# An antibody Fv against a response regulator receiver protein

## The target surface

The binder covers a largely charged surface on a response regulator receiver protein from Sphaerobacter. Helices supply arginines, acidic groups and a small hydrophobic patch, with further charges on neighboring loops and a strand. No affinity has been measured here: all structures and binding outcomes are computed predictions.

Target sequence: MAGTRILVIDDDRSFIHHMQTALRGLGEVRVTTCGVDGLRTVEHWEPDVVMLDLLLHDVDGFTLLERLTGPDCRHRPAVLCLTDGLGAGMRHIRGTYWPVGTVVRTAPAHQLRRAVLHAASTRHRHLAAATA

Starting Fv: VH: EVKLHQSGAELVNPGASVKISCKAPGYTYTLAGIEWVKQRPGHGLEWIGEIDASLKVINYNEKFKDKATFTADTSSNTAYMQLSSLTSDDSAVYYCAKKPFGYWGQGTTVTVSS VL: DIELTQSPSSMYASLGERVTITCKASQDIDNVLNWFQQKPGKSPKTLIYHASKLADGVPSRFSGSGSGQDYSLIISSLEFEDMGIYYCLQGEKLPQTFGGGTKLELK

Folding the sequences together gives this model.
């Protein structure tokens, strides 16, 4: 097991299955189907990477993204926002000093895996620089 | 040291309501994750519920859903808990706490007289 | 609701002794467990979060361990200021629930 903890916050069953299959072997994958459960899992399980659908039914996805990457989150994961194409919602993200990226929902497995590994690596370098 | 500041002690009559405030210094939308806890002598600690003002989410412990009401005022960075239809069982010290940092308020003693 | 059973309910210990307080959950809580200290007349203070992580400003003589259903708070060398009541809290399932407390008194 690679030791990377990956949380997927998305309620689309077929996409969740695709992600679990695509990320197998990278580390431990957990899924939550709403933003409230996602935030609880971040606070308690402390994932390294969160894959986030911004179109959540229970909470505003951009508000959740800001919460996860801001100072009120003790354990801040790298966040990959799931997009349908051009990352159109990324212009609403406040602050750029914490790793936030995008990945296209329909990307093939190798691209999803690469995006996750890059996000985890970027987060690691960011944390190392903060302690130096 | 970061601390939550709660309103002062209350002496109230049975059947009345009381509203306890919990102010977070310097936290704007961080009222997200305010928890409320009840402590009676001999009964330990009980979780009343939580409010996340930024995500607009409230969760009540079922035991308290008809007793407690949570609100928040982000302009003053203050969370509130209202306790209604007070009885002697409601006499306790009430705490607010902030997740994920684990900061607690100093407590508010509510005494329900006869 | 998840029940937390703390042991012992009370104890006496001498300065410098190693103290262990246990908290057993009625089901697996996946390390979502916090420990608090409450001194007489004061509000609770968070000591440990996520079963084993030391909160800011808490002396290193405090530690937490465990997994699944079984958790422990350890004070490696008891000091006078450690007198009080210790509580565990699980946050894995709503409603969040506290253990019954362990009163620690010095000899």

Binder residues carry H: or L: for the heavy or light chain, while target residues have no prefix. Numbering is sequential along each chain, not by an antibody scheme. Each design is built on, and compared with, the template, meaning the best sequence so far.

## Contacts across both chains

Design 1 is H:T30D/H:L55F/L:E92K. In the template, H:T30 rests against D72, H:L55 sits on V59, T63 and L64, and L:E92 makes a backbone hydrogen bond to R40. The model suggests that these substitutions leave affinity far lower than before, and it finds no reliable pose. Acid beside D72, lysine near R40 or a ring crowding the hydrophobic patch could each be responsible.

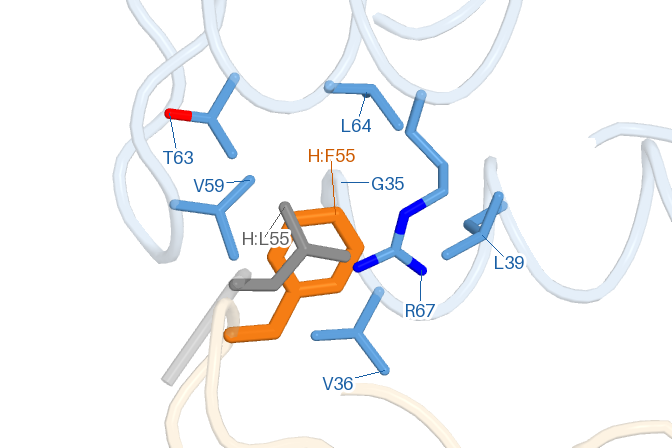
H:L55F near V59, T63 and L64, with the old side chain gray, the new one orange and target residues blue. The close-ups each come from a single predicted structure, whose polar contacts are dashed; a bond that most other predictions lack is treated as absent in the text.

Design 2, H:Y27I/H:Y29Q/H:A32Y, alters CDR-H1. H:Y27 has no lasting target contact, H:Y29 grazes D72, and H:A32 lies against R67. Set against the template, this variant is predicted to be a much weaker binder. Its placement is uncertain. Tyrosine may not fit the alanine's space, or the lost aromatics may have supported the loop.

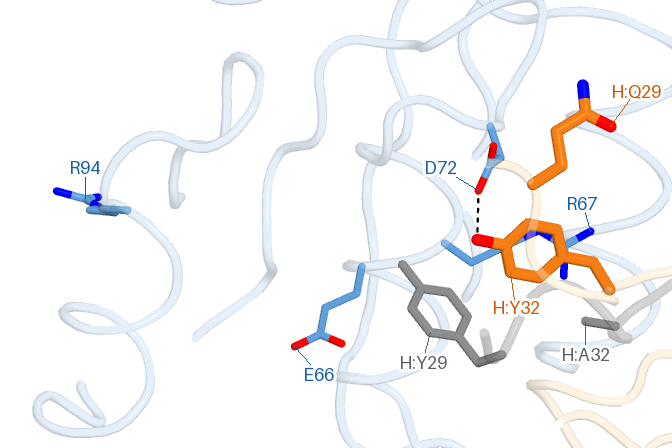
H:A32Y and H:Y29Q with E66, R67, D72 and R94.

Design 3 is H:F101W/H:G102F/L:Y49S. H:F101 contacts D72, H:G102 just reaches R74, and the framework residue L:Y49 leans on R74. Applied together, the substitutions yield a looser predicted binder, with no dependable pose. Added bulk in CDR-H3 and lost packing on R74 are both plausible causes.

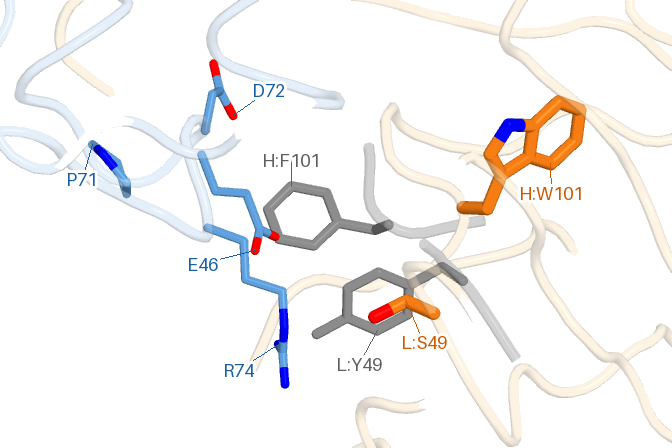
H:F101W and L:Y49S with E46, P71, D72 and R74.

Design 4, H:D52P/L:D30N/L:Y49R, replaces the aspartates that form salt bridges with R67 and R30, respectively, and the tyrosine against R74. Modelled affinity ends up far below the template's, and the complex cannot be placed with confidence. Removing the acidic partners of these arginines is probably costly, but the substitutions cannot be judged separately here.

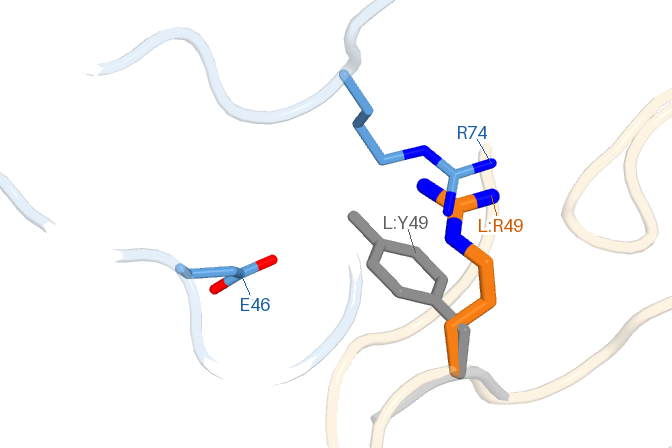
L:Y49R near E46 and R74, with the variant laid onto the earlier design's pose.

Design 5 is H:Y27W/L:D30S. H:Y27 makes no consistent contact, whereas L:D30 pairs with R30. The variant is expected to bind much more weakly than the template, and again has no trustworthy pose. Serine cannot supply the charge for R30, and tryptophan might disturb CDR-H1. The starting sequence remains the template.

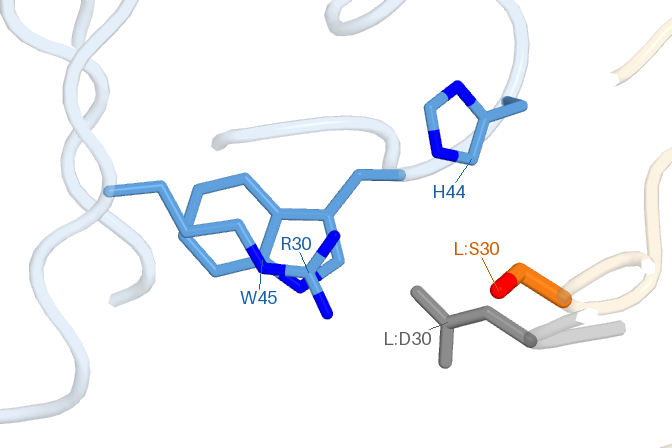
L:D30S with R30, H44 and W45.

## Around R67 and R74

Design 6 makes the single substitution H:S54Q in CDR-H2, where serine only brushes T63 and R67. It yields a tighter predicted binder. Glutamine lies against both residues and hydrogen bonds to R67. Its extra length probably closes a gap, while its amide can accept a hydrogen bond from arginine. This design becomes the template.

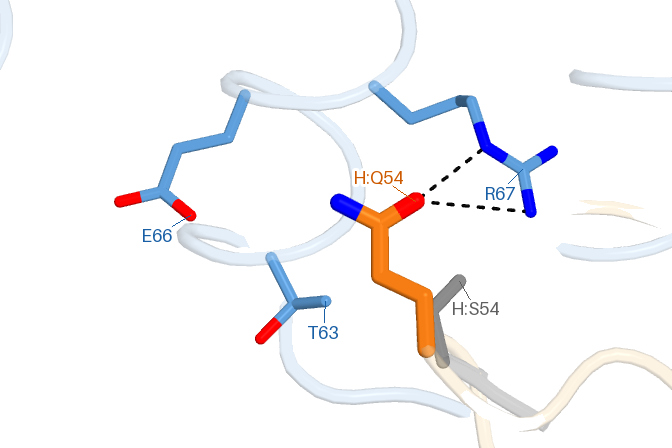
H:S54Q with T63, E66 and R67.

Design 7 is H:K99R/H:P100D/L:A55E. H:K99 sits near the like charge of R40, H:P100 touches E43 and R74, and L:A55 has no regular contact. The model puts affinity higher than before. H:R99 forms a salt bridge with E43, although it lies close to both R40 and R67. H:D100 and L:E55 each pair with R74, which loses its packing with H:F101. Better charge matching likely explains the gain, though no one substitution can claim it. All three are carried forward.

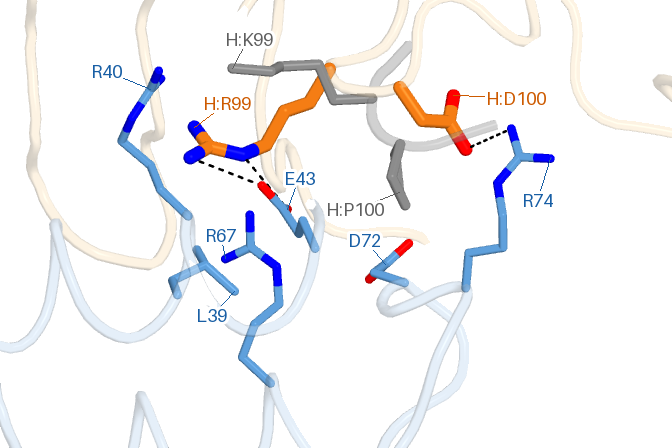
H:K99R and H:P100D with R40, E43, R67, D72 and R74.

Design 8 is H:A32F/H:R99G/L:Y49H. H:A32 now contacts R67 and D72, with a backbone hydrogen bond to R67. H:R99 pairs with E43, and L:Y49 rests on R74. Against the template, this is a far weaker binder in the model, and no convincing pose emerges. Glycine gives up the E43 salt bridge and may loosen CDR-H3. As in design 2, a ring at H:32 may also be too large.

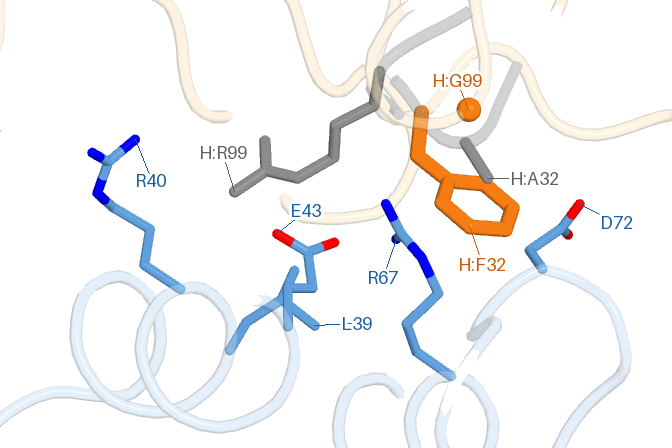
H:R99G and H:A32F near E43, R67 and D72, with the variant laid onto the earlier design's pose.

## The edge at R30, H44 and E46

Design 9, L:H50R, replaces a histidine that hydrogen bonds to E46 and the backbone of E43. It yields a binder predicted to be about equivalent to the template, and is not kept. Arginine forms a salt bridge with E46, lies against H44 and hydrogen bonds to its backbone. It also approaches R5, so repulsion may offset the new attraction.

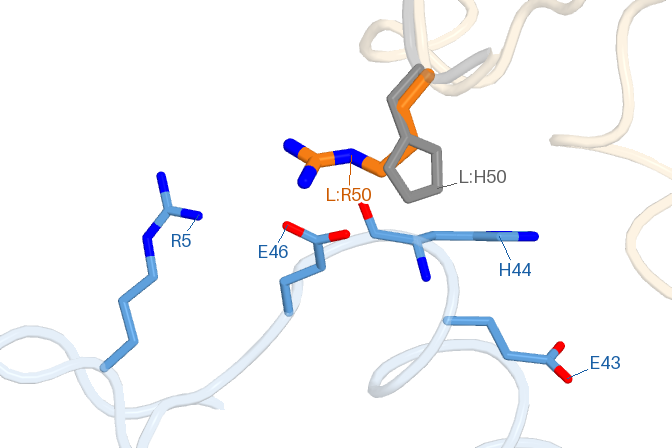
L:H50R with R5, E43, H44 and E46.

Design 10 is H:G102D/L:V32I. The glycine makes only glancing contact with R74, and the valine sits against H44. The model suggests lower affinity than before. Aspartate gains no salt bridge with R74, and isoleucine still contacts H44. Elsewhere, L:D30 loses its bridge to R30 and H:D100 comes near the like charge of E43. These indirect shifts may account for the loss.

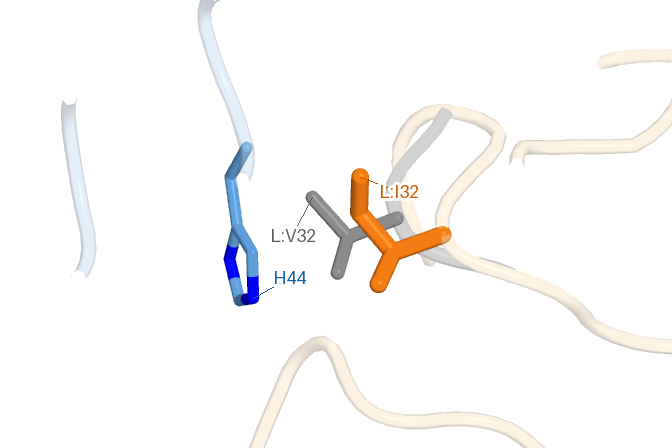
L:V32I beside H44.

Design 11, L:V32T/L:L94Q, puts polar groups in place of the valine on H44 and the leucine on R40. The variant is computed to bind about as well as the template, which stays unchanged. Threonine, similar to valine in shape, keeps the H44 contact. Glutamine makes no lasting contact, while H:Q54 gains packing on R67. The leucine's contact with R40 appears dispensable.

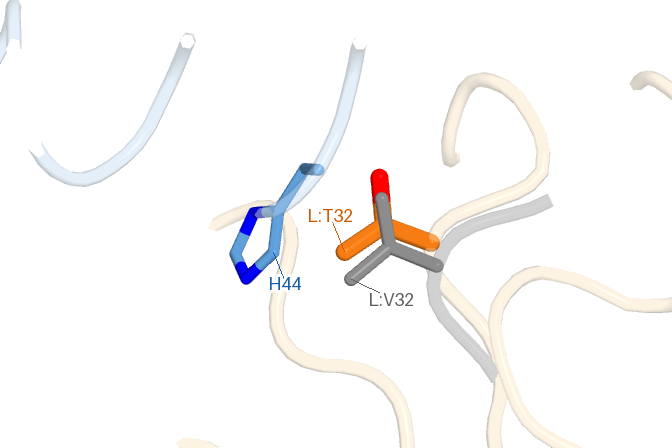
L:V32T beside H44.

Design 12 tests L:D30N alone, changing the aspartate paired with R30. It yields a looser predicted binder. Asparagine loses the salt bridge and only grazes H44, while L:H50 shifts its hydrogen bond from the backbone of E43 to that of H44. Since the amide is nearly the same size as the acid, charge is the likely difference. This may also have contributed to designs 4 and 5.

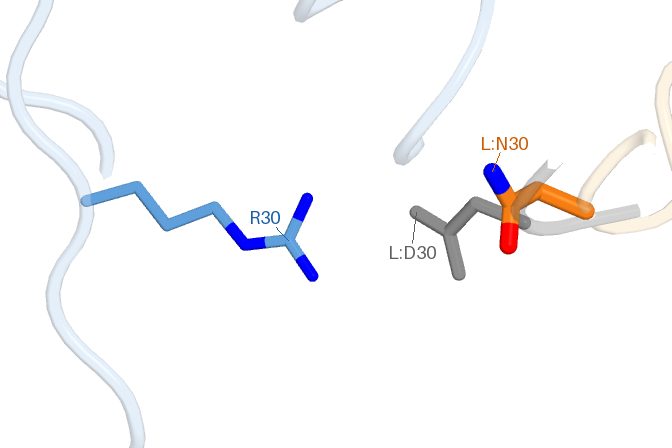
L:D30N beside R30.

## Charge pairs across the interface

Design 13 is H:E50Q/H:R99I. H:E50 just reaches R40, and H:R99 pairs with E43 while lying near R40 and R67. Predicted affinity falls below the template's. Glutamine remains marginal at R40, and isoleucine contacts R74, with a backbone hydrogen bond. The E43 bridge disappears, as does the one from H:D100 to R74. Those losses probably outweigh any relief from repulsion.

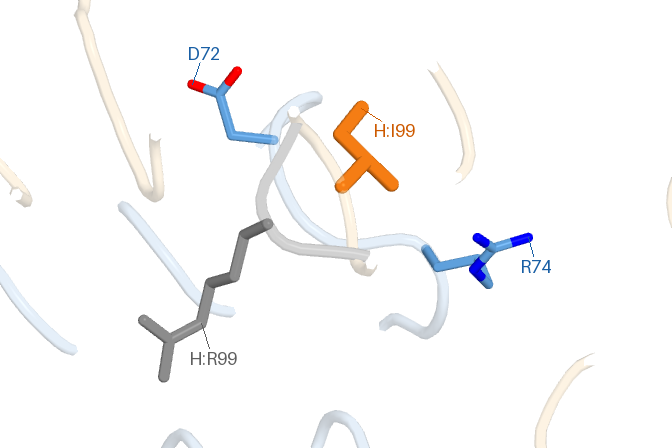
H:R99I near D72 and R74, with the old binder laid onto the new pose.

Design 14, L:Y49R/L:L94P, replaces the tyrosine on R74 and the leucine on R40. Set against the template, it is a stronger predicted binder. L:R49 forms a salt bridge with E46 and still lies along R74 despite their like charges, while proline has no sustained contact. H:E50 now pairs with R40, and H:T30 gains packing and a backbone hydrogen bond with D72. In exchange, H:Q54 leaves T63, H:D100 loses its R74 bridge, and L:H50 its hydrogen bond to E46.

The new charge pairs may drive the gain, but neither substitution is isolated. L:Y49R also appeared in design 4, where two aspartates were removed and L:E55 was not yet there to balance R74, so its value may depend on context. Both substitutions enter the template.

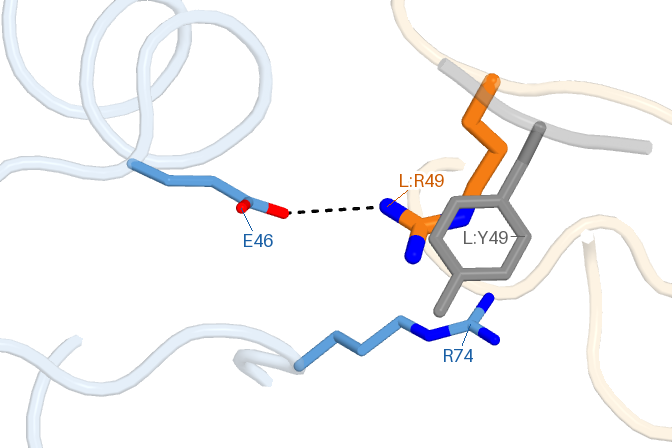
L:Y49R with E46 and R74.

Design 15 is H:D52N alone, at the aspartate that pairs with R67. This yields a far looser binder in the model, with no credible pose. Asparagine preserves the size but removes the charge, so the salt bridge appears to be an anchor. That reading also fits the proline at this position in design 4.

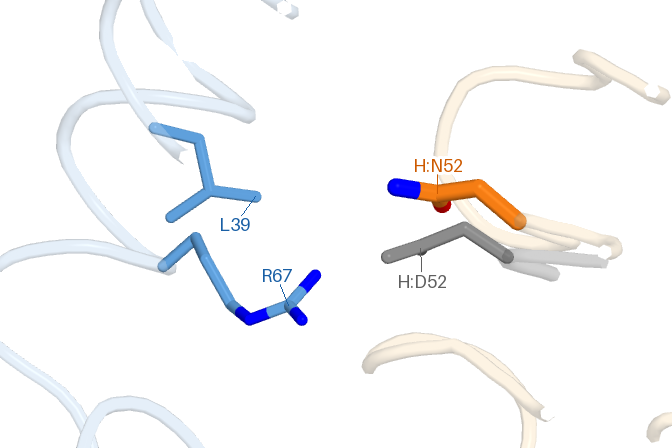
H:D52N near L39 and R67, with the variant laid onto the earlier design's pose.

Design 16 is H:Q54V/L:E55M. H:Q54 hydrogen bonds to R67 and lies against it, and L:E55 pairs with R74. The model leaves affinity far lower than before. Valine keeps contact with R67 but has no side-chain hydrogen bond to offer, and methionine scarcely reaches R74. H:F101 also loses its backbone hydrogen bond to R74, and L:H50 its bond to the backbone of E43. Hydrophobic contact seems a poor replacement for polar partners at these arginines, though each substitution's share is unknown.

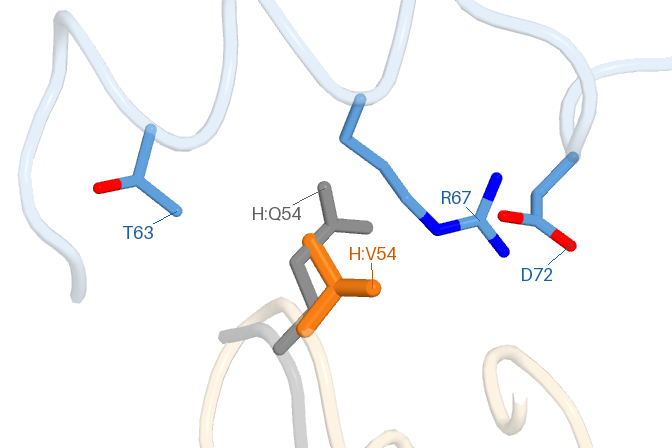
H:Q54V with T63, R67 and D72.

## The whole interface

Design 14 is the best overall, carrying H:S54Q/H:K99R/H:P100D/L:Y49R/L:A55E/L:L94P. It is predicted to bind far better than the starting Fv, and its interface is modelled with confidence.

Final Fv: VH: EVKLHQSGAELVNPGASVKISCKAPGYTYTLAGIEWVKQRPGHGLEWIGEIDAQLKVINYNEKFKDKATFTADTSSNTAYMQLSSLTSDDSAVYYCAKRDFGYWGQGTTVTVSS VL: DIELTQSPSSMYASLGERVTITCKASQDIDNVLNWFQQKPGKSPKTLIRHASKLEDGVPSRFSGSGSGQDYSLIISSLEFEDMGIYYCLQGEKPPQTFGGGTKLELK

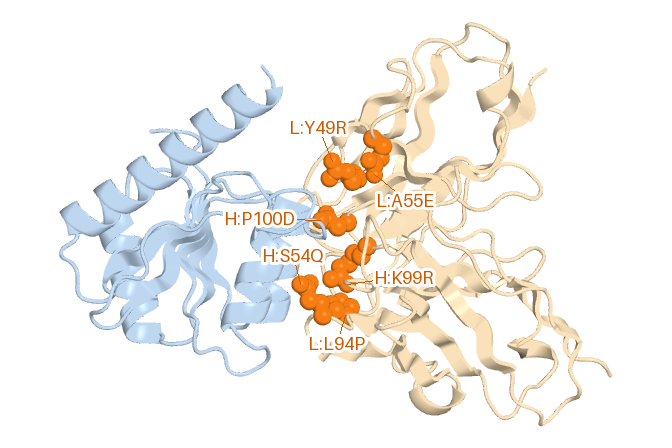
The final complex, with the target pale blue, the binder pale orange and side chains that differ from the start as orange spheres.

The predictions favor acidic and polar partners for the target's arginines. Single substitutions give the clearest evidence: aspartate at H:52 and glutamine at H:54 for R67, and aspartate at L:30 for R30. Combined substitutions support H:E55's light-chain counterpart role only indirectly, so the acid at L:55 facing R74 is a likely rather than an isolated benefit. The same caution applies to H:D100, which hydrogen bonds with R74 through backbone groups, and to H:E50 at R40.

The target's acids are matched in the model by basic side chains: H:R99 for E43, L:R49 and L:K53 for E46, and H:K98 for D72. Nonpolar packing comes from H:L55 on V59, T63 and L64, H:V57 on V36, and H:F101 on D72 and R74. There appears to be some freedom at L:50 and L:94, and for threonine at L:32.

The predictions argue against neutralizing the aspartates at H:52 and L:30. Less directly, they discourage stripping the charge from H:99, replacing the polar partners of R67 and R74 with hydrophobic residues, and putting large rings at H:32.